Changing a nanobody against a Chitinophaga acetyltransferase domain

A tyrosine on a helix of the target offers a binder both an aromatic ring and a hydroxyl group. It lies among greasy and charged side chains on a GNAT acetyltransferase domain-containing protein from Chitinophaga. All structures and outcomes here are model predictions, and none has been measured.

Target sequence: MKVLFETARLQVRTLAATDDAFILELLNTPSWLQYIGDRQIRTLADAQRYIMNNLLRLYAEQGYGAWVAVLKETGNAIGICGLFKRKYLDQPDIGFAFLPQAEGLGYGYEAATGTVEYSRQNFPFPACLPLHSQIITALYVC

Starting nanobody: QVQLQESGGGLVQAGGSLRLSCAASGNTSALDDAGWYRQAPGKEREFVAAIYENDIKFYADSVKGRFTISRDNAKNTVYLQMNSLKPEDTAVYYCASIVESYWGQGTQVTVSS

Numbering runs sequentially along each chain, without an antibody scheme. The target's tyrosine is Tyr59, and the binder happens to have its own Tyr59. Each candidate alters binder residues in the working design, the best so far, and is compared with it.

We begin with Phe58Lys + Val99Phe. Phe58, in CDR2, rests on the target's Met52, Leu56 and Arg57, while Val99, in CDR3, meets its Leu4, Thr14 and Tyr59. Due to this pair, the predicted interaction is severely undermined. No reliable pose emerges. A lysine beside Arg57 or a crowding ring at 99 could be responsible, and we keep neither.

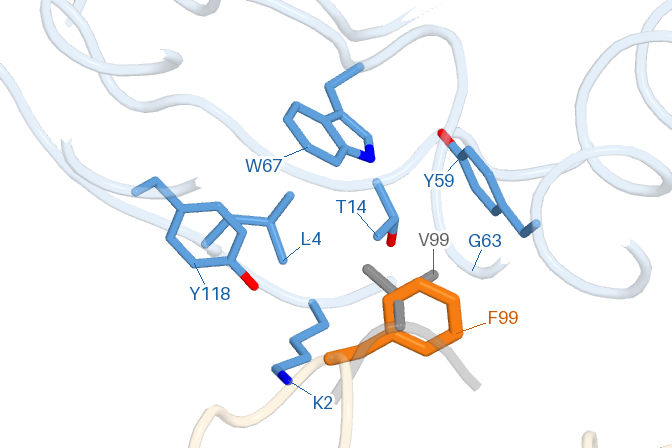
Val99Phe near target Leu4, Thr14 and Tyr59, with the old side chain gray, the new one orange and target residues blue. In every panel, a dashed line is a polar contact in that particular model; some don't hold up in repeat predictions, and the text doesn't count them.

Next comes Tyr59Phe in the binder's CDR2, where the tyrosine hydrogen-bonds through its backbone to target Arg57. My guess from the model is that this leaves binding about unchanged. The pose shifts, but the bond survives, as it needs no hydroxyl. The tyrosine stays.

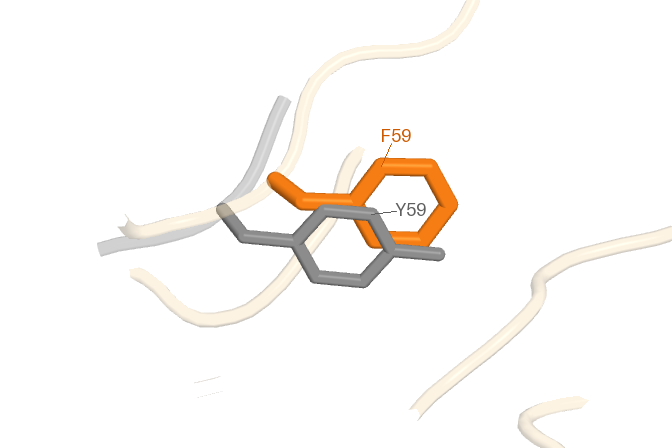
The binder's Tyr59Phe, with no target residue close enough to draw.

Ala50Arg enlarges a CDR2 residue that only grazes target Ala60. If it is applied, predicted binding goes down sharply. The model cannot place the binder with confidence, perhaps because a long, charged side chain has no room against the helix. Ala50 remains.

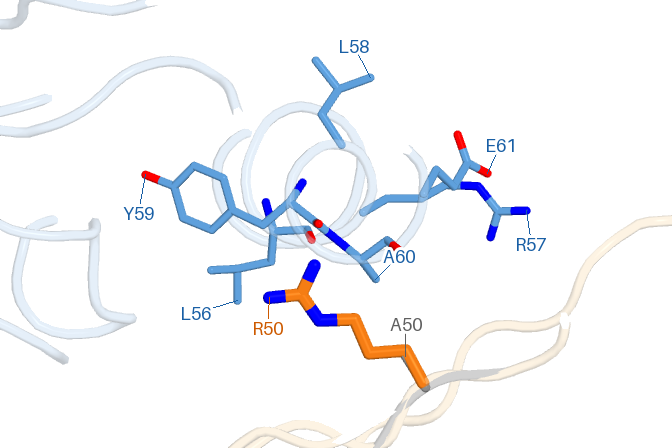
Ala50Arg laid onto the earlier pose, near target Leu56, Tyr59 and Ala60.

Tyr52Leu replaces a CDR2 ring that lies against target Leu56 and Ala60 and hydrogen-bonds to their backbone. Due to this change, the modelled interaction is greatly reinforced. The pose shifts and Leu52 settles against target Leu56 and Tyr59. Binder Asp33 now touches and hydrogen-bonds to that tyrosine, and Ala50 closes on Ala60. The smaller side chain probably allows a snugger fit that outweighs the lost bonds. This becomes the working design.

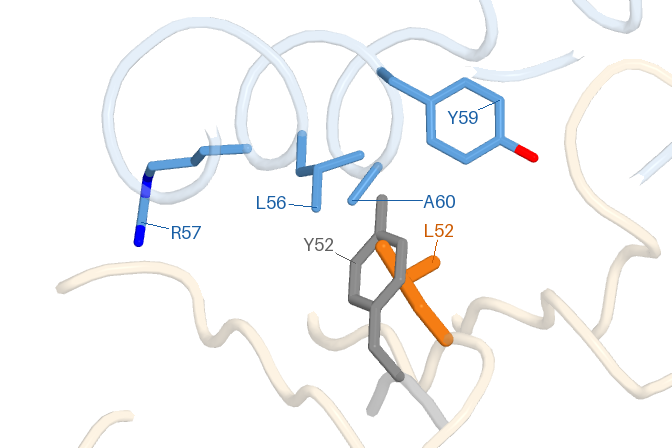
Tyr52Leu among target Leu56, Arg57, Tyr59 and Ala60.

Now consider Phe58Trp + Val99Gln. Phe58 covers the target's Met52, Leu56, Arg57 and Ala60, and Val99 touches its Leu4 and Tyr59. My guess is that the pair greatly weakens predicted binding. No dependable pose is found. Tryptophan may be too large, or glutamine too polar beside Leu4, and both are dropped.

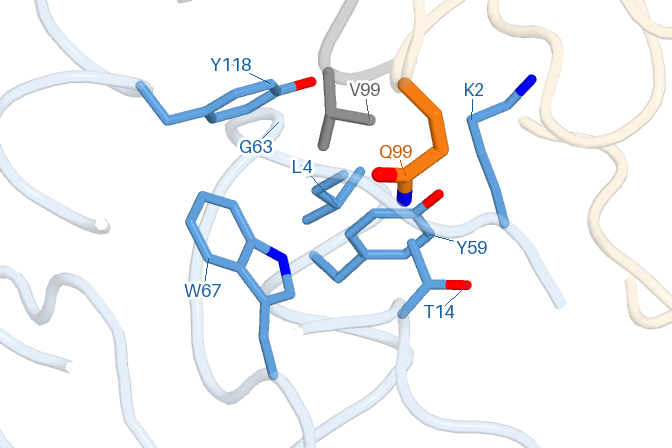
Val99Gln laid onto the earlier pose, near target Leu4, Tyr59 and Tyr118.

Glu53Asp + Ile98Val trims two side chains. Glu53, in CDR2, touches target Met1 and hydrogen-bonds to its backbone, while Ile98, in CDR3, meets target Tyr59 and Gly63. If both are applied, binding is expected to stay flat. Asp53 keeps the hydrogen bond, Val98 meets Tyr59 and Ala60, and binder Leu52 also reaches Ala60. Similar chemistry seems to do a similar job, so the working design stands.

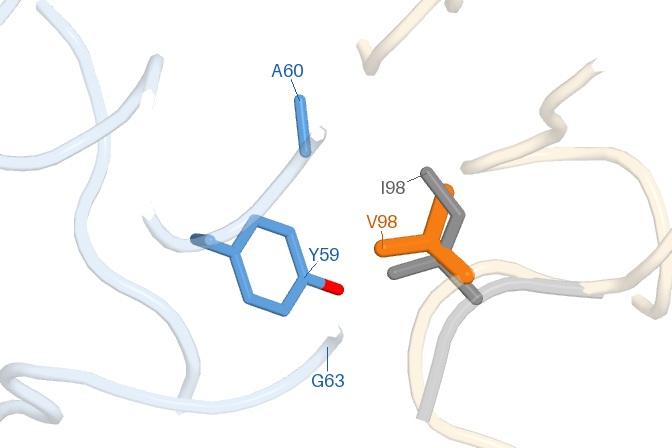
Ile98Val near target Tyr59, Ala60 and Gly63, with the old binder laid onto the new pose.

Asp33Val alters the CDR1 residue that touches and hydrogen-bonds to target Tyr59. Due to this change, the computed interaction is badly undermined, and the binder's placement becomes uncertain. Valine's side chain cannot make that bond, which may explain the loss. We retain Asp33.

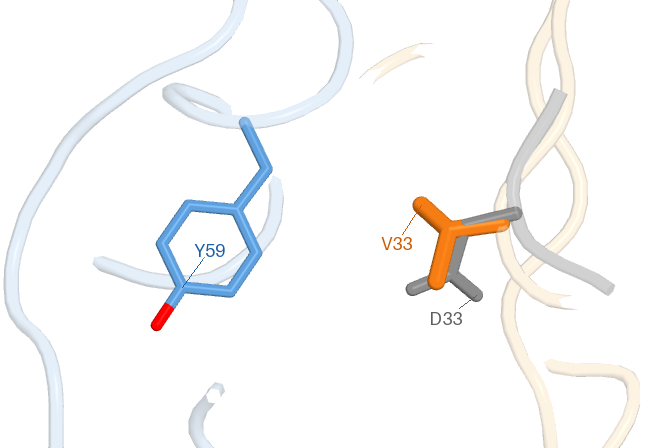
Asp33Val beside target Tyr59.

Ile98Phe puts a ring where isoleucine meets target Tyr59 and Gly63. My guess from the prediction is that it weakens binding greatly. No trustworthy pose results. Since valine was tolerated in a paired change, excess bulk is a plausible cause. Ile98 stays.

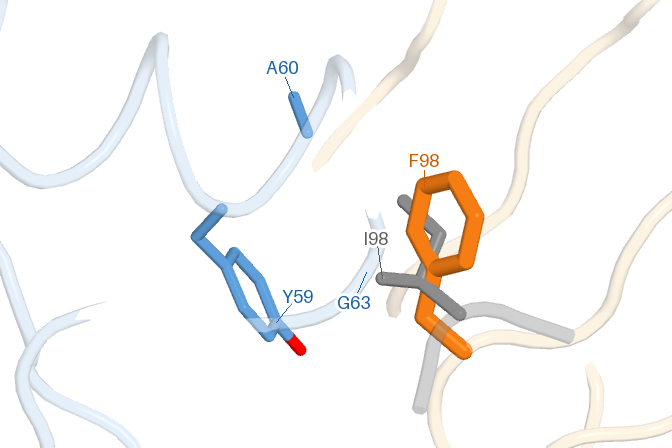
Ile98Phe laid onto the earlier pose, near target Tyr59, Ala60 and Gly63.

In Ile56Gly + Val99Asp, the CDR2 isoleucine starts against target Met52, and the valine against target Leu4 and Tyr59. If the pair is applied, predicted binding falls steeply. The model settles on no convincing arrangement. Glycine removes a greasy contact and aspartate brings charge to another, so either could be the cause. We discard both.

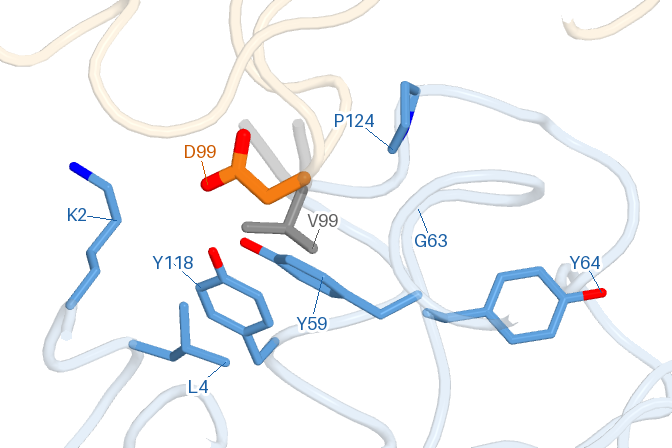
Val99Asp laid onto the earlier pose, near target Leu4, Tyr59 and Tyr118.

Asp33Tyr + Val99Leu changes the aspartate bonded to target Tyr59 and the valine touching target Leu4 and Tyr59. Due to this pair, the predicted interaction is reinforced. Tyr33 spreads over the target's Lys2, Thr14 and Tyr59 and hydrogen-bonds to Thr14. Leu99 keeps Leu4 and forms a backbone hydrogen bond to target Tyr118. Binder Ser101 trades a bond to Asn122 for contact with Phe123, while Ile98 leaves Tyr59 and Glu100 lies less closely against Lys2. Broader coverage may explain the gain, though neither change can claim it alone. Both enter the working design.

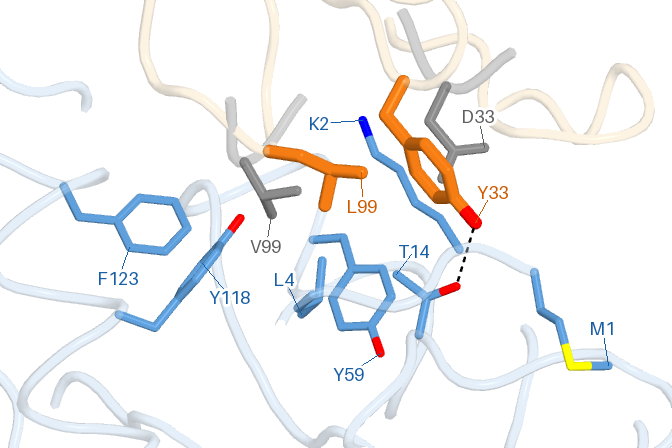
Asp33Tyr + Val99Leu among target Lys2, Leu4, Thr14, Tyr59 and Tyr118.

Tyr33Pro replaces the ring that spans target Lys2, Thr14 and Tyr59. My guess is that modelled binding weakens greatly. Pro33 merely brushes Lys2, and binder Phe58 loses Met52, although Ser101 regains Asn122. Proline appears to lack both the reach and a bonding group, so Tyr33 stays.

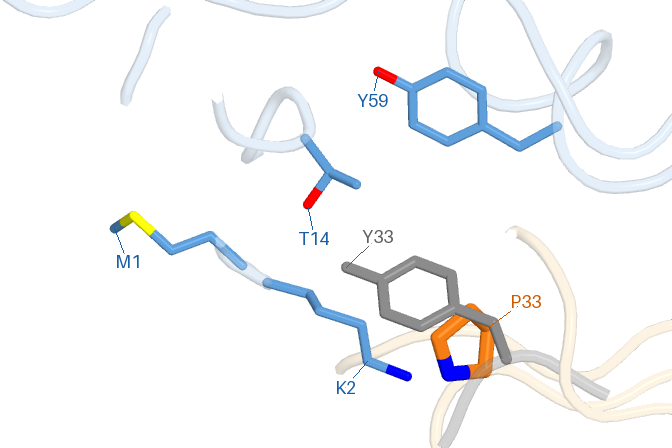
Tyr33Pro near target Lys2, Thr14 and Tyr59.

Tyr33Ile exchanges the same ring, with its hydrogen bond to target Thr14, for a branched hydrocarbon. If it is applied, binding is predicted to drop a long way. Ile33 holds only Lys2, and binder Ser101 swaps Phe123 for Asn122. Greasiness alone seems insufficient here, and we pass it over.

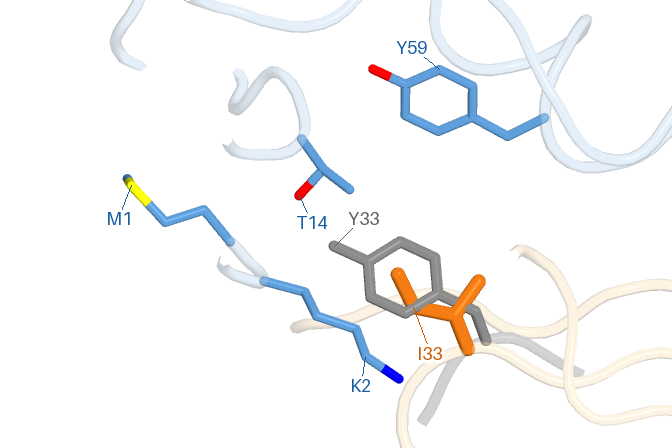
Tyr33Ile near target Lys2, Thr14 and Tyr59.

Glu100Tyr changes a CDR3 residue that forms a salt bridge with target Lys2. With this change, the predicted interaction is essentially undisturbed. Tyr100 only skims Lys2 and Asn122, but binder Asp32 takes up a salt bridge with Lys2, which may compensate. We keep Glu100.

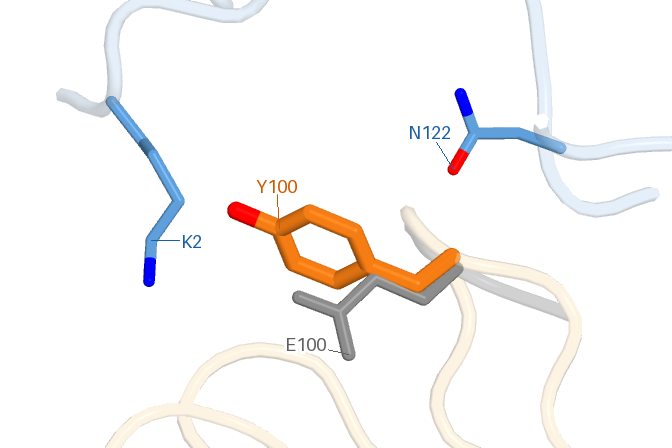
Glu100Tyr beside target Lys2 and Asn122.

Tyr33Asn puts a small amide in place of the ring lying across target Lys2, Thr14 and Tyr59. My guess is that it weakens predicted binding, though less than proline or isoleucine does. Asn33 scarcely reaches Lys2. Binder Ile98 and Glu100 regain close contact with target Tyr59 and Lys2, and Ser101 moves from Phe123 to Asn122, which may soften the loss. Tyr33 remains.

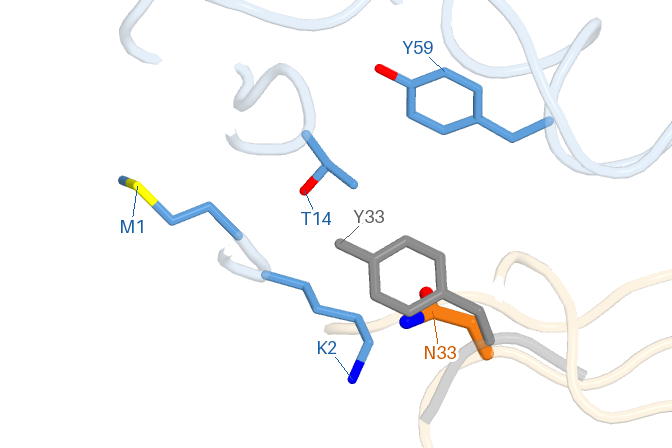
Tyr33Asn near target Lys2, Thr14 and Tyr59.

Tyr33Val + Leu52Glu replaces both residues touching target Tyr59; the former also meets Lys2 and Thr14, and the latter Leu56. If the pair is applied, expected binding goes far down. The binder adopts a different pose, with Val33 grazing target Met1 and Glu52 bonded to the backbone of target Ala17. Losing both contacts with the tyrosine probably unseats it. Neither change is kept.

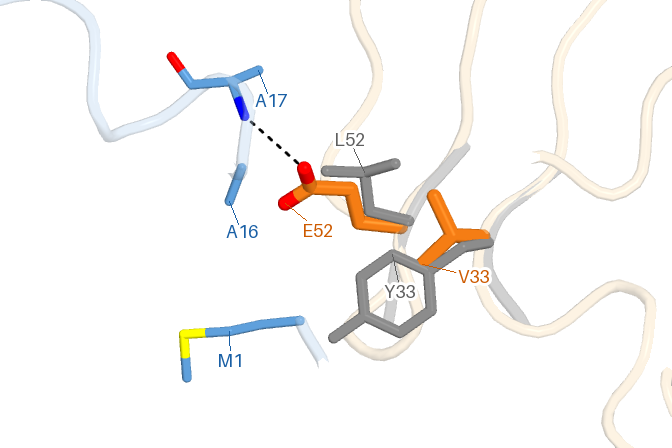
Tyr33Val + Leu52Glu near target Met1, Ala16 and Ala17, with the old binder laid onto the new pose.

Phe58Asp removes the ring covering target Met52, Leu56, Arg57 and Ala60. Due to this change, the modelled interaction is severely undermined, and no credible pose appears. Aspartate might pair with Arg57, but the patch is largely greasy and probably needs the ring's covering surface. Phe58 stays.

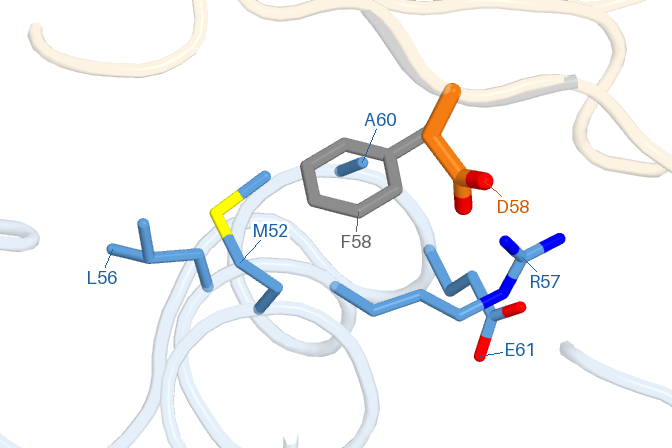
Phe58Asp laid onto the earlier pose, near target Met52, Leu56, Arg57 and Ala60.

The best design overall carries Asp33Tyr + Tyr52Leu + Val99Leu. It is predicted to bind far better than the start, and the model is confident in its interface.

Final nanobody: QVQLQESGGGLVQAGGSLRLSCAASGNTSALDYAGWYRQAPGKEREFVAAILENDIKFYADSVKGRFTISRDNAKNTVYLQMNSLKPEDTAVYYCASILESYWGQGTQVTVSS

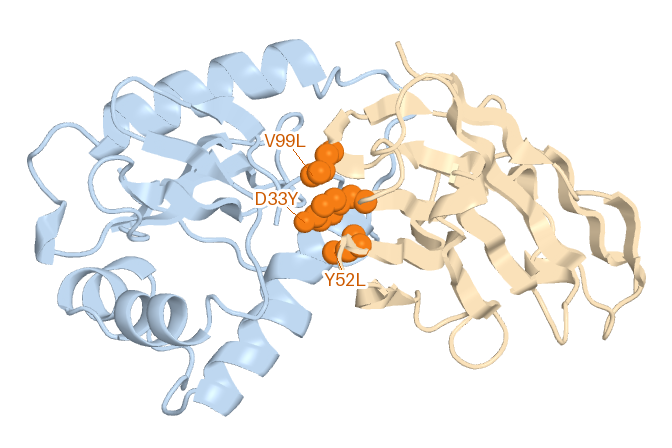
The whole final complex, with the target pale blue, the binder pale orange and side chains that differ from the start as orange spheres.

The predictions favor a binder that closely covers the target's helix from Met52 to Glu61, especially its Tyr59. On the binder, that means leucine at 52, phenylalanine at 58, a small residue at 50 and tyrosine at 33, long enough to span Lys2, Thr14 and Tyr59 while making a hydrogen bond. Modest aliphatic side chains suit 98 and 99, the latter facing target Leu4. Binder Tyr37, Phe47 and Ile56 add contacts with Ala60, Glu61 and Met52, though none was varied alone. There is latitude at binder positions 53, 59 and 100, where the changes tried leave a backbone bond intact or let another acid meet target Lys2.

The predictions argue against arginine at 50, phenylalanine at 98, aspartate at 58, and shorter replacements for Tyr33, particularly nonpolar ones. Lysine or tryptophan at 58, glycine at 56, charge at 52, and aromatic or polar residues at 99 also look unfavorable, though that evidence comes only from paired changes.